# Substitutions in a minibinder against CecR

The target is the transcriptional regulator CecR from Enterobacteriaceae.

Target sequence: AQPQPDRAAIRELILRACKNMIKLLTQDDTVNLSKFISREQLSPTAAYHLVHEQVISPLHSHLTRLIAAWTGCDANDTRMILHTHALIGEILAFRLGKETILLRTGWTAFDEEKTELINQGLSQRSL

Starting binder: GEDDDDDDDDDDDDDKIFTKIILKGRLRKLAIKFLILFTANDDNFDEHKPIFIKSFEKLIKKFIKFYKKKSDDDDDDDDDLIEFFEKL

Predicted starting complex, target first:
């Protein structure tokens, strides 16, 4: 068996998911998705339980299982759930504070190179 | 061009009987497309992103229908929420 190669493969799956989440949430043609997610998190609607049950929980749980497998911990451990939540929060901050980062860095947009830079920082802090 | 899912144009029965079940089904379709995007390589991400966005737009239309029927039963507390979804 090769538990070390499995761990490296799990890490790459996490990094791919994070990169794709950054791309999906920070691009201009997905701003309405970001508005919807932010609205439901801050002021849940009557349908929020369906949104959580059908979309949020499965995606959050999927990422938590990957992080727990990479760490060697139980995916139901609250600390793994909180770790996943913080990682998602870091990604969302680049959507919520996008204009601040563009002004602070002088960037005009988040292209592929900048997306990889963001993802690398997330990896160093959380993996 | 033609929508690859034309259910919205023949939704007269949906307007009359819109329920949590229809909204739940659209949410499940969106979640599957989300998961595809999570695991995609760059080419597959570019291929599937517009499909996901279209699915999200269909979901928003169902949210609007859901809250309009709910508003008829209660009062106009949901009017601000409907307005938000309609602006998306």
């Amino acid at each position: 068996a090769q538990p070390q190669p499995d761990r490296a493969a799990i890490r790459e799956l996490i990094l791919r998911a994070c990169k794709n989440m950054i791309k999906l949430l920070t691009q201009d043609d997905t701003v309405n998705l970001s508005k919807f997610i932010s609205r439901e998190q801050l002021s849940p609607t009557a349908a929020y339980h369906l949104v959580h049950e059908q979309v949020i929980s499965p995606l959050h749980s999927h990422l938590t299982r990957l992080i727990a497998a990479w760490t060697g911990c139980d995916a139901n451990d609250t600390r793994m759930i909180l770790h996943t939540h913080a990682l998602i929060g870091e990604i969302l901050a680049f959507r919520l504070g996008k204009e601040t980062i563009l002004l602070r860095t002088g960037w005009t947009a988040f292209d592929e190179e900048k997306t990889e830079l963001i993802n690398q920082g997330l990896s160093q802090r959380s993996l | 061009g033609e929508d690859d899912d034309d259910d919205d144009d023949d939704d007269d029965d949906d307007d009359k009987i819109f329920t949590k079940i229809i909204l739940k089904g659209r949410l499940r379709k969106l979640a599957i497309k989300f998961l595809i995007l999570f695991t995609a390589n760059d080419d597959n991400f570019d291929e599937h992103k517009p499909i996901f966005i279209k699915s999200f737009e269909k979901l928003i239309k169902k949210f609007i229908k859901f809250y309009k029927k709910k508003s008829d039963d209660d009062d106009d507390d949901d009017d601000d929420l409907i307005e938000f979804f309609e602006k998306l």

Every structure and effect on binding described here comes from computation rather than experiment.

## Leu23→Phe, Phe38→Gly, Asn41→Pro and Phe45→Gln

This mutant is predicted to diminish binding sharply, and it has no reliable placement on CecR. In the starting binder, Phe38 rests against target Met21 and Leu59, while Phe45 covers target Asn20, Lys23 and Leu24. Removing both rings probably strips away important packing, although the four substitutions cannot be judged separately. The starting binder remains the working design.

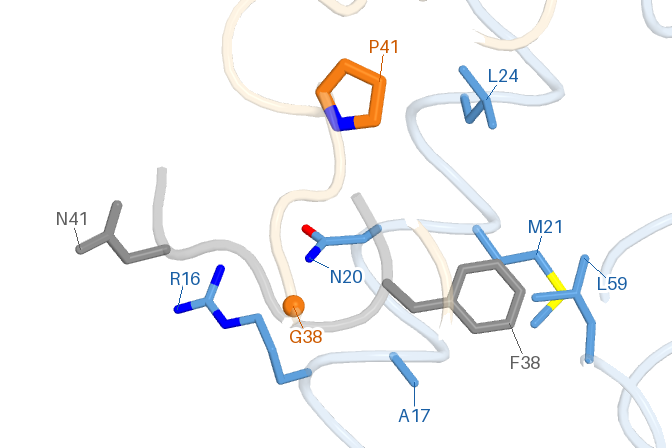
Phe38→Gly and Asn41→Pro are overlaid on the earlier pose near target Asn20, Met21 and Leu59, with old side chains gray, new ones orange and target residues blue. Here and below, any dashes link polar atoms that lie close in one sampled model; the text goes by what most predictions agree on, which may be fewer bonds.

## Leu23→Phe, Leu37→Gln, Phe45→Glu and Phe56→Ile

The calculation strongly disfavors this combination, and no dependable complex emerges. Binder Leu37 and Phe45 normally share target Leu24, so polar replacements at both plausibly leave that hydrophobic side chain poorly covered. Isoleucine also offers less surface than Phe56, which lies against target Asn32, Leu33 and Phe36.

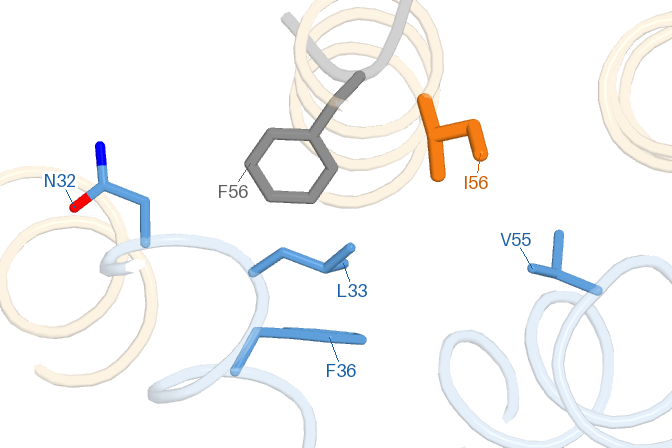
Phe56→Ile is shown with target Asn32, Leu33 and Phe36.

## Leu27→Gly and Phe34→Tyr

Predicted affinity decreases. Leu27, in the binder's first helix, touches target Leu50, Val51, Gln54 and Val55, whereas glycine only grazes Gln54 and is a poor helix former. Tyr34 keeps target Val55 and Leu59 but loses Leu24, perhaps because its hydroxyl is awkward in these nonpolar surroundings. Either change could be responsible.

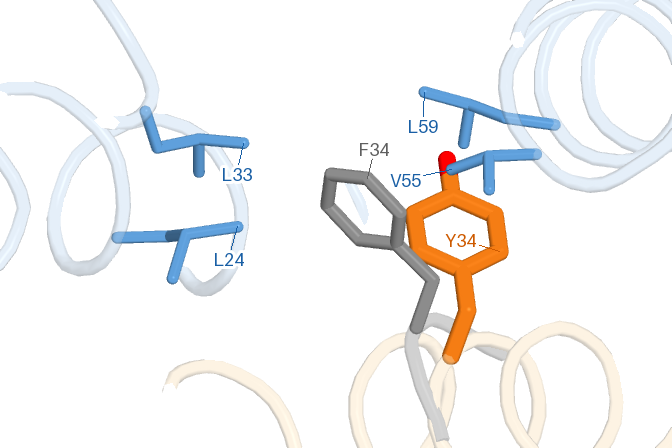
Phe34→Tyr appears beside target Leu24, Val55 and Leu59.

## Arg28→Lys and Ala40→Ile

This pair is expected to reduce affinity. Binder Lys28 still meets target Gln54, and Ile40, in a loop, keeps the backbone hydrogen bond to target Asn20. Farther away, binder Lys49 loses its hydrogen bond to target Gln27, but the contacts at the substituted positions do not explain the result.

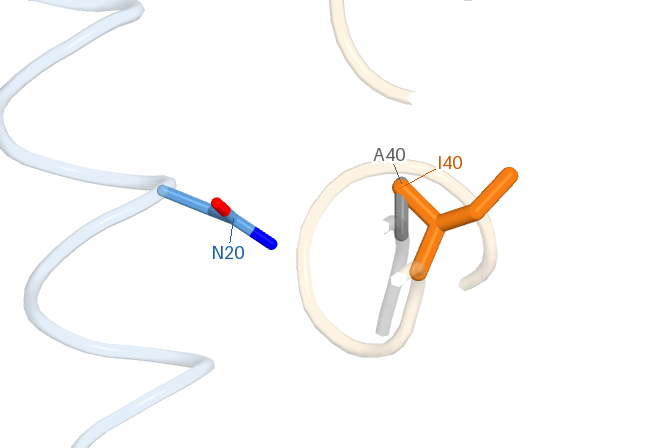
Ala40→Ile is drawn with target Asn20.

## Phe66→Tyr and Tyr67→Leu

The calculation favors this mutant. In the binder's second helix, Phe66 has no consistent partner, but Tyr66 settles against target Ala47 and Leu50. Leu67 gives up tyrosine's hydrogen bonds to target Thr45 and the Ala47 backbone, and simply packs against Thr45. Binder Phe63 also picks up target Glu40 and Thr45, and Phe85 reaches target Arg39.

The broader packing seems to outweigh the lost hydrogen bonds and some lost contact with target Gln54. Both substitutions enter the working design.

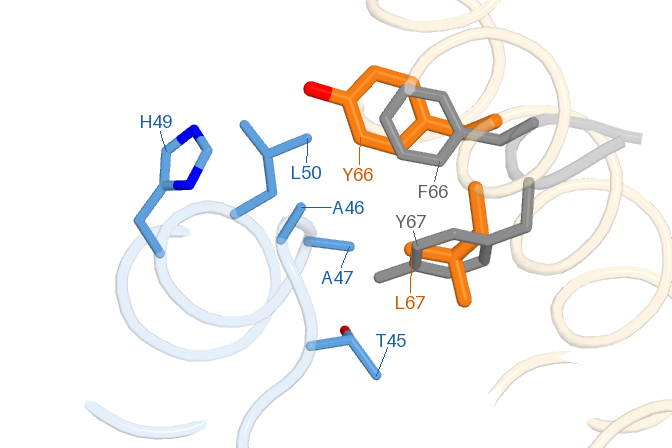
Phe66→Tyr and Tyr67→Leu are shown near target Thr45, Ala47 and Leu50.

## Arg28→Glu, Ala31→Glu, Phe63→Met and Tyr66→Ile

Predicted affinity decreases steeply. Binder Glu28 loses the hydrogen bond that arginine makes to target Gln54 in the working design, and Glu31 touches target Pro58 instead of Val55. Met63 retains only target Ala47, dropping Phe36, Glu40 and Thr45, while Ile66 makes no lasting contact. Both binder helices thus appear to loosen their hold.

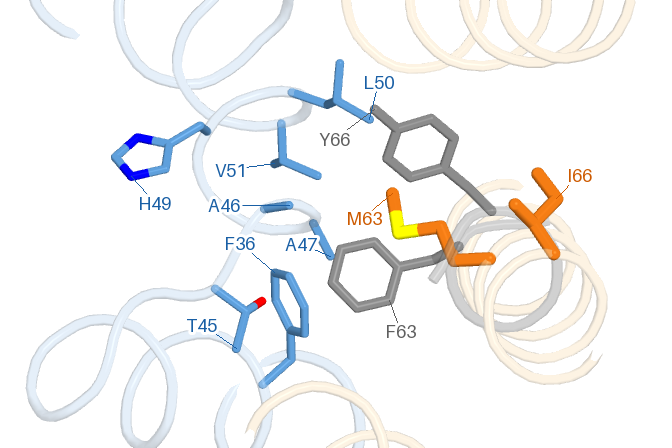
Phe63→Met and Tyr66→Ile appear with target Phe36, Thr45, Ala47 and Leu50.

## Phe34→Val, Phe38→Tyr, Phe45→Asp and Phe56→Ser

These substitutions are expected to reduce affinity greatly, and the binder's position becomes uncertain. Three of its phenylalanines become much smaller residues and a fourth gains a hydroxyl. The likely cost is poorer coverage of the hydrophobic surface formed by target Met21, Leu24, Leu33, Phe36 and Leu59.

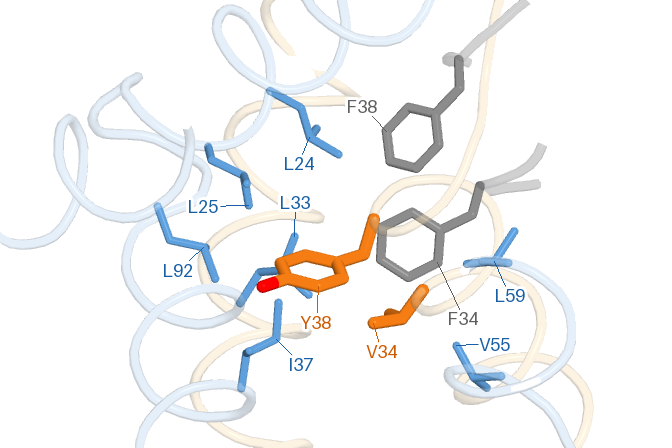
Phe34→Val and Phe38→Tyr are overlaid on the earlier pose with target Leu24, Leu33, Val55 and Leu59.

## Ile60→Val, Phe63→Met, Tyr66→Asn and Phe85→Tyr

The mutant is heavily disfavored by the calculation. The binder's shorter Val60 no longer holds contact with target Phe36, and Asn66 leaves target Ala47 and Leu50. Met63 and, in the third helix, Tyr85 keep only target Phe36, both losing Glu40 and Thr45. Thinner packing across this whole region is the probable cause.

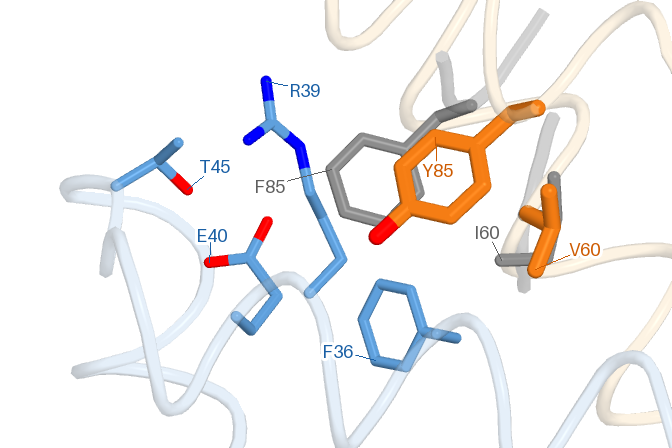
Ile60→Val and Phe85→Tyr are drawn beside target Phe36, Arg39, Glu40 and Thr45.

## Lys20→Glu and Asp80→Glu

Predicted affinity is essentially unchanged, and the working design stays as it is. Binder residue 20 touches target Leu50 with either charge, suggesting that the side chain's carbon atoms supply the contact. Residue 80 has no regular target partner before or after.

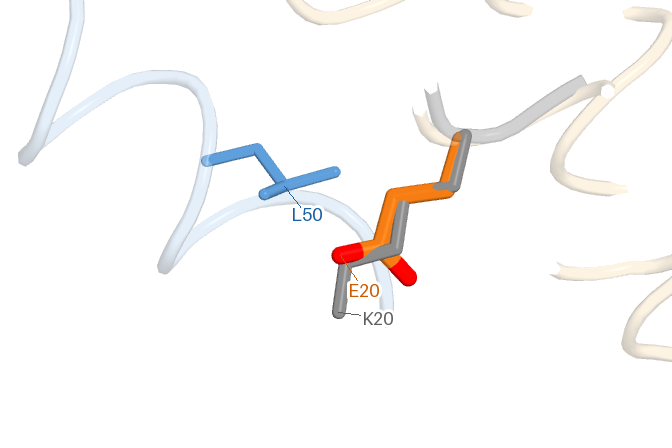
Lys20→Glu is shown against target Leu50.

## Leu23→Phe, Phe45→Trp, Phe52→Leu and Tyr66→Ile

Together these are predicted to diminish binding. Binder Phe23 makes firmer contact with target Leu50, and Trp45 preserves the packing on target Asn20, Lys23 and Leu24. However, Leu52 loses target Leu24 and Leu33, and Ile66 again loses Ala47 and Leu50. The missing rings at 52 and 66 are therefore the likelier culprits.

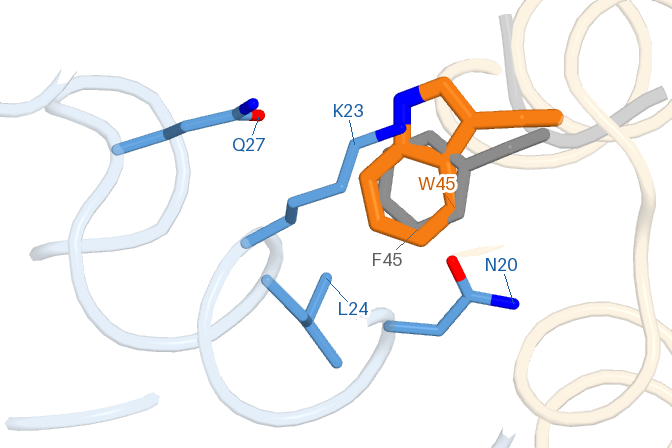
Phe45→Trp appears with target Asn20, Lys23 and Leu24.

## Leu23→Phe, Phe34→Lys, Leu35→Lys and Phe84→Trp

Predicted affinity decreases markedly. The binder adopts a different pose, in which residues 23, 34 and 35 make no consistent target contact. Trp84 sits near target Pro5, Ile10 and Leu66, instead of phenylalanine's Lys35 and Arg39. Binder Phe34 and Leu35 both normally cover target Leu59, and the cost of burying two lysines there may drive the move.

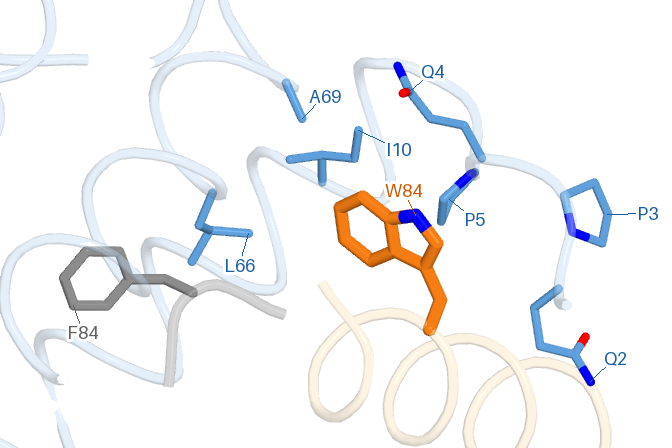
Phe84→Trp is shown near target Pro5, Ile10 and Leu66, with the old binder overlaid on the new pose.

## Leu35→Ile and Phe45→Leu

Conservative as they look, these substitutions are expected to reduce affinity severely. Binder Ile35 keeps target Leu59 but loses His62, and Leu45 keeps target Asn20 and Lys23 but loses Leu24. Binder Phe85 also slips off target Glu40 and Thr45. Shape and reach seem to matter beyond hydrophobicity alone.

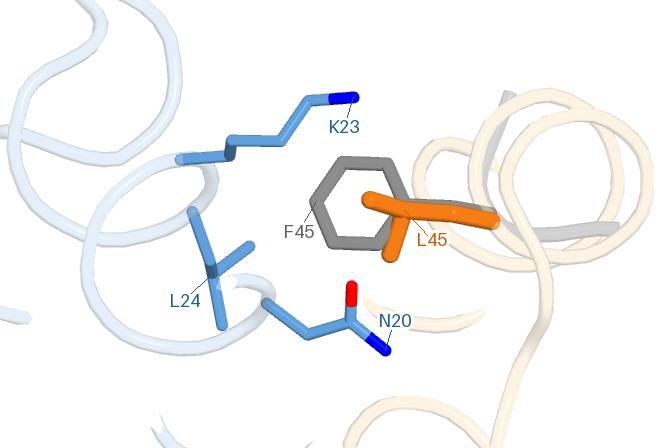
Phe45→Leu is drawn with target Asn20, Lys23 and Leu24.

## Phe38→Met, Thr39→Ser, Ala40→Thr and Lys70→Val

This set is predicted to boost binding. Binder Met38 retains target Ala17 and Met21 and adds Leu63, perhaps because a flexible chain reaches where a rigid ring cannot. Residues 38 and 40 keep their backbone hydrogen bonds to target Asn20. Ser39 stays peripheral, and Val70 has less contact with target Ala46 than lysine does.

Met38 offers the most visible explanation, but it is never tested alone. All four substitutions join the working design.

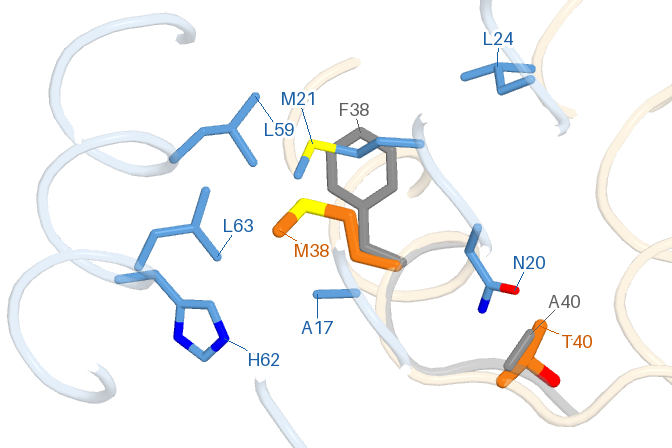
Phe38→Met and Ala40→Thr appear among target Ala17, Asn20, Met21 and Leu63.

## Phe34→Gln and Lys49→Leu

The calculation strongly disfavors this pair and gives no trustworthy binding pose. Binder Phe34 lies among target Met21, Leu24 and Leu59, an unlikely home for a polar amide. Binder Lys49 forms a hydrogen bond with target Gln27 and a salt bridge with Asp29, neither of which a leucine side chain can make.

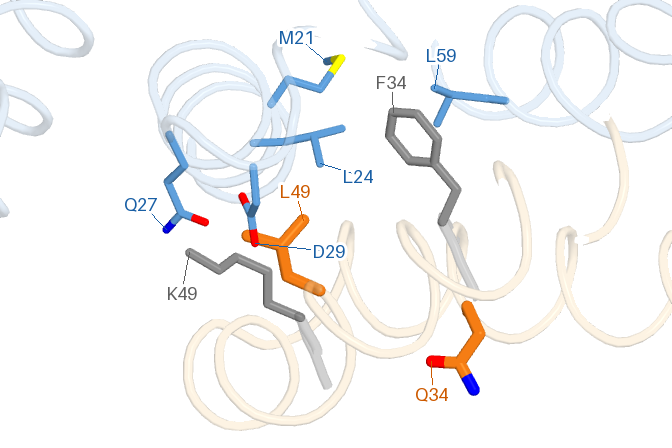
Phe34→Gln and Lys49→Leu are shown with target Met21, Leu24, Gln27, Asp29 and Leu59.

## Lys24→Arg, Lys49→Glu, Ile53→Val and Tyr66→Met

A large decrease in affinity is predicted. Binder Glu49 loses the hydrogen bond to target Gln27 and puts a negative charge beside Asp29, probably turning attraction into repulsion. Val53 shifts from target Thr30 to Asp29, and Met66 finds no stable partner. New salt bridges, from binder Arg24 to target Glu53 and binder Asp46 to target Lys23, apparently fail to compensate.

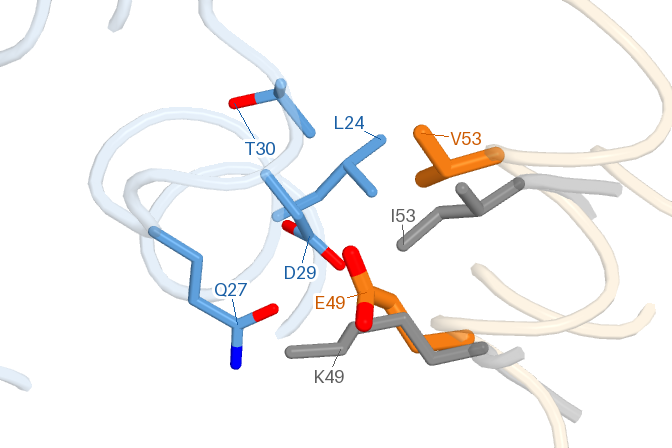
Lys49→Glu and Ile53→Val are drawn near target Gln27, Asp29 and Thr30.

## Thr40→Tyr, Phe45→Thr, Ile53→Tyr and Phe85→His

This mutant is predicted to diminish binding substantially, leaving no well-defined complex. Threonine probably cannot match binder Phe45's reach to target Leu24, and histidine is a more polar partner than Phe85 for target Phe36. The bulky tyrosines, near target Asn20 and Thr30, could also contribute.

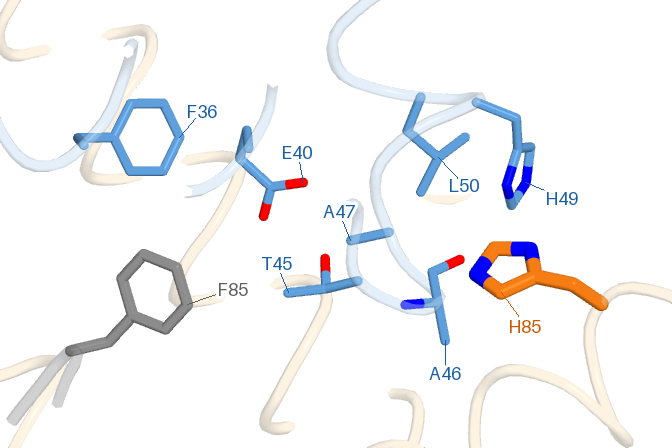
Phe85→His is overlaid on the earlier pose beside target Phe36, Glu40 and Thr45.

## Lys20→Glu and Phe52→Val

Predicted affinity decreases with this pair. Binder Glu20 still touches target Leu50, while Val52 loses target Leu24 and Leu33, just as leucine does. Binder residues 34, 37 and 38 each shed some packing too. Since Lys20→Glu is tolerated in an earlier mutant, Phe52→Val is the more plausible cause.

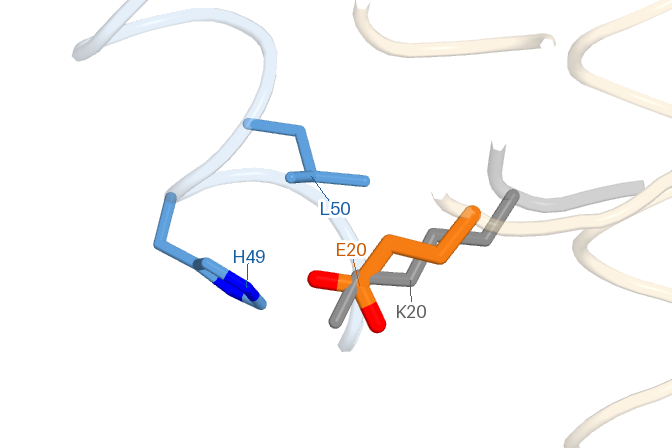
Lys20→Glu appears beside target His49 and Leu50.

## The final design

The best design carries Phe38→Met, Thr39→Ser, Ala40→Thr, Phe66→Tyr, Tyr67→Leu and Lys70→Val. Its interface is modelled with confidence, and it is predicted to bind far better than the starting binder.

Final binder: GEDDDDDDDDDDDDDKIFTKIILKGRLRKLAIKFLILMSTNDDNFDEHKPIFIKSFEKLIKKFIKYLKKVSDDDDDDDDDLIEFFEKL

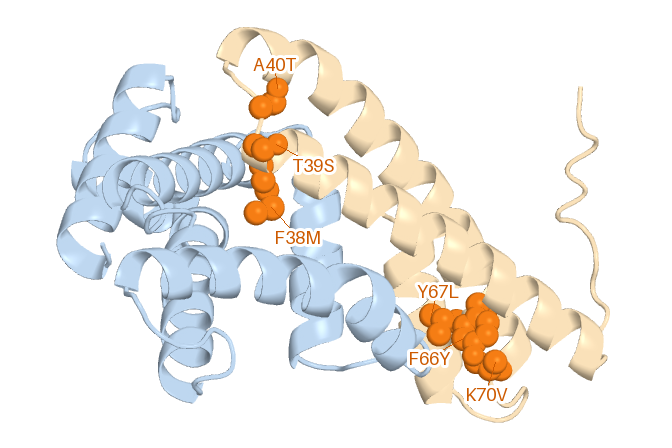
The final complex has the target in pale blue, the binder in pale orange and the side chains that differ from the start as orange spheres.

## What CecR wants from a binder

The predictions favor broad hydrophobic coverage, though most positions are tested only in combination. Binder Phe34, Phe45 and Phe52 surround target Leu24, while Phe56, Ile60, Phe63 and Phe85 gather around target Phe36. Leu27 covers target Leu50, Val51 and Val55, and Leu35 covers Leu59 and His62. The favored additions include flexible Met38, reaching target Leu63, and aromatic Tyr66 over target Ala47 and Leu50, paired with Leu67.

Among polar contacts, the calculation favors designs that keep binder Lys49 beside target Gln27 and Asp29. The best design also retains backbone hydrogen bonds to target Asn20, along with salt bridges from binder Asp42, never varied here, to target Arg16, Lys19 and Lys23.

The predictions argue against smaller or polar side chains at binder positions 34, 45, 52 and 56, nonaromatic residues at 63 and 66, and a negative charge next to target Asp29.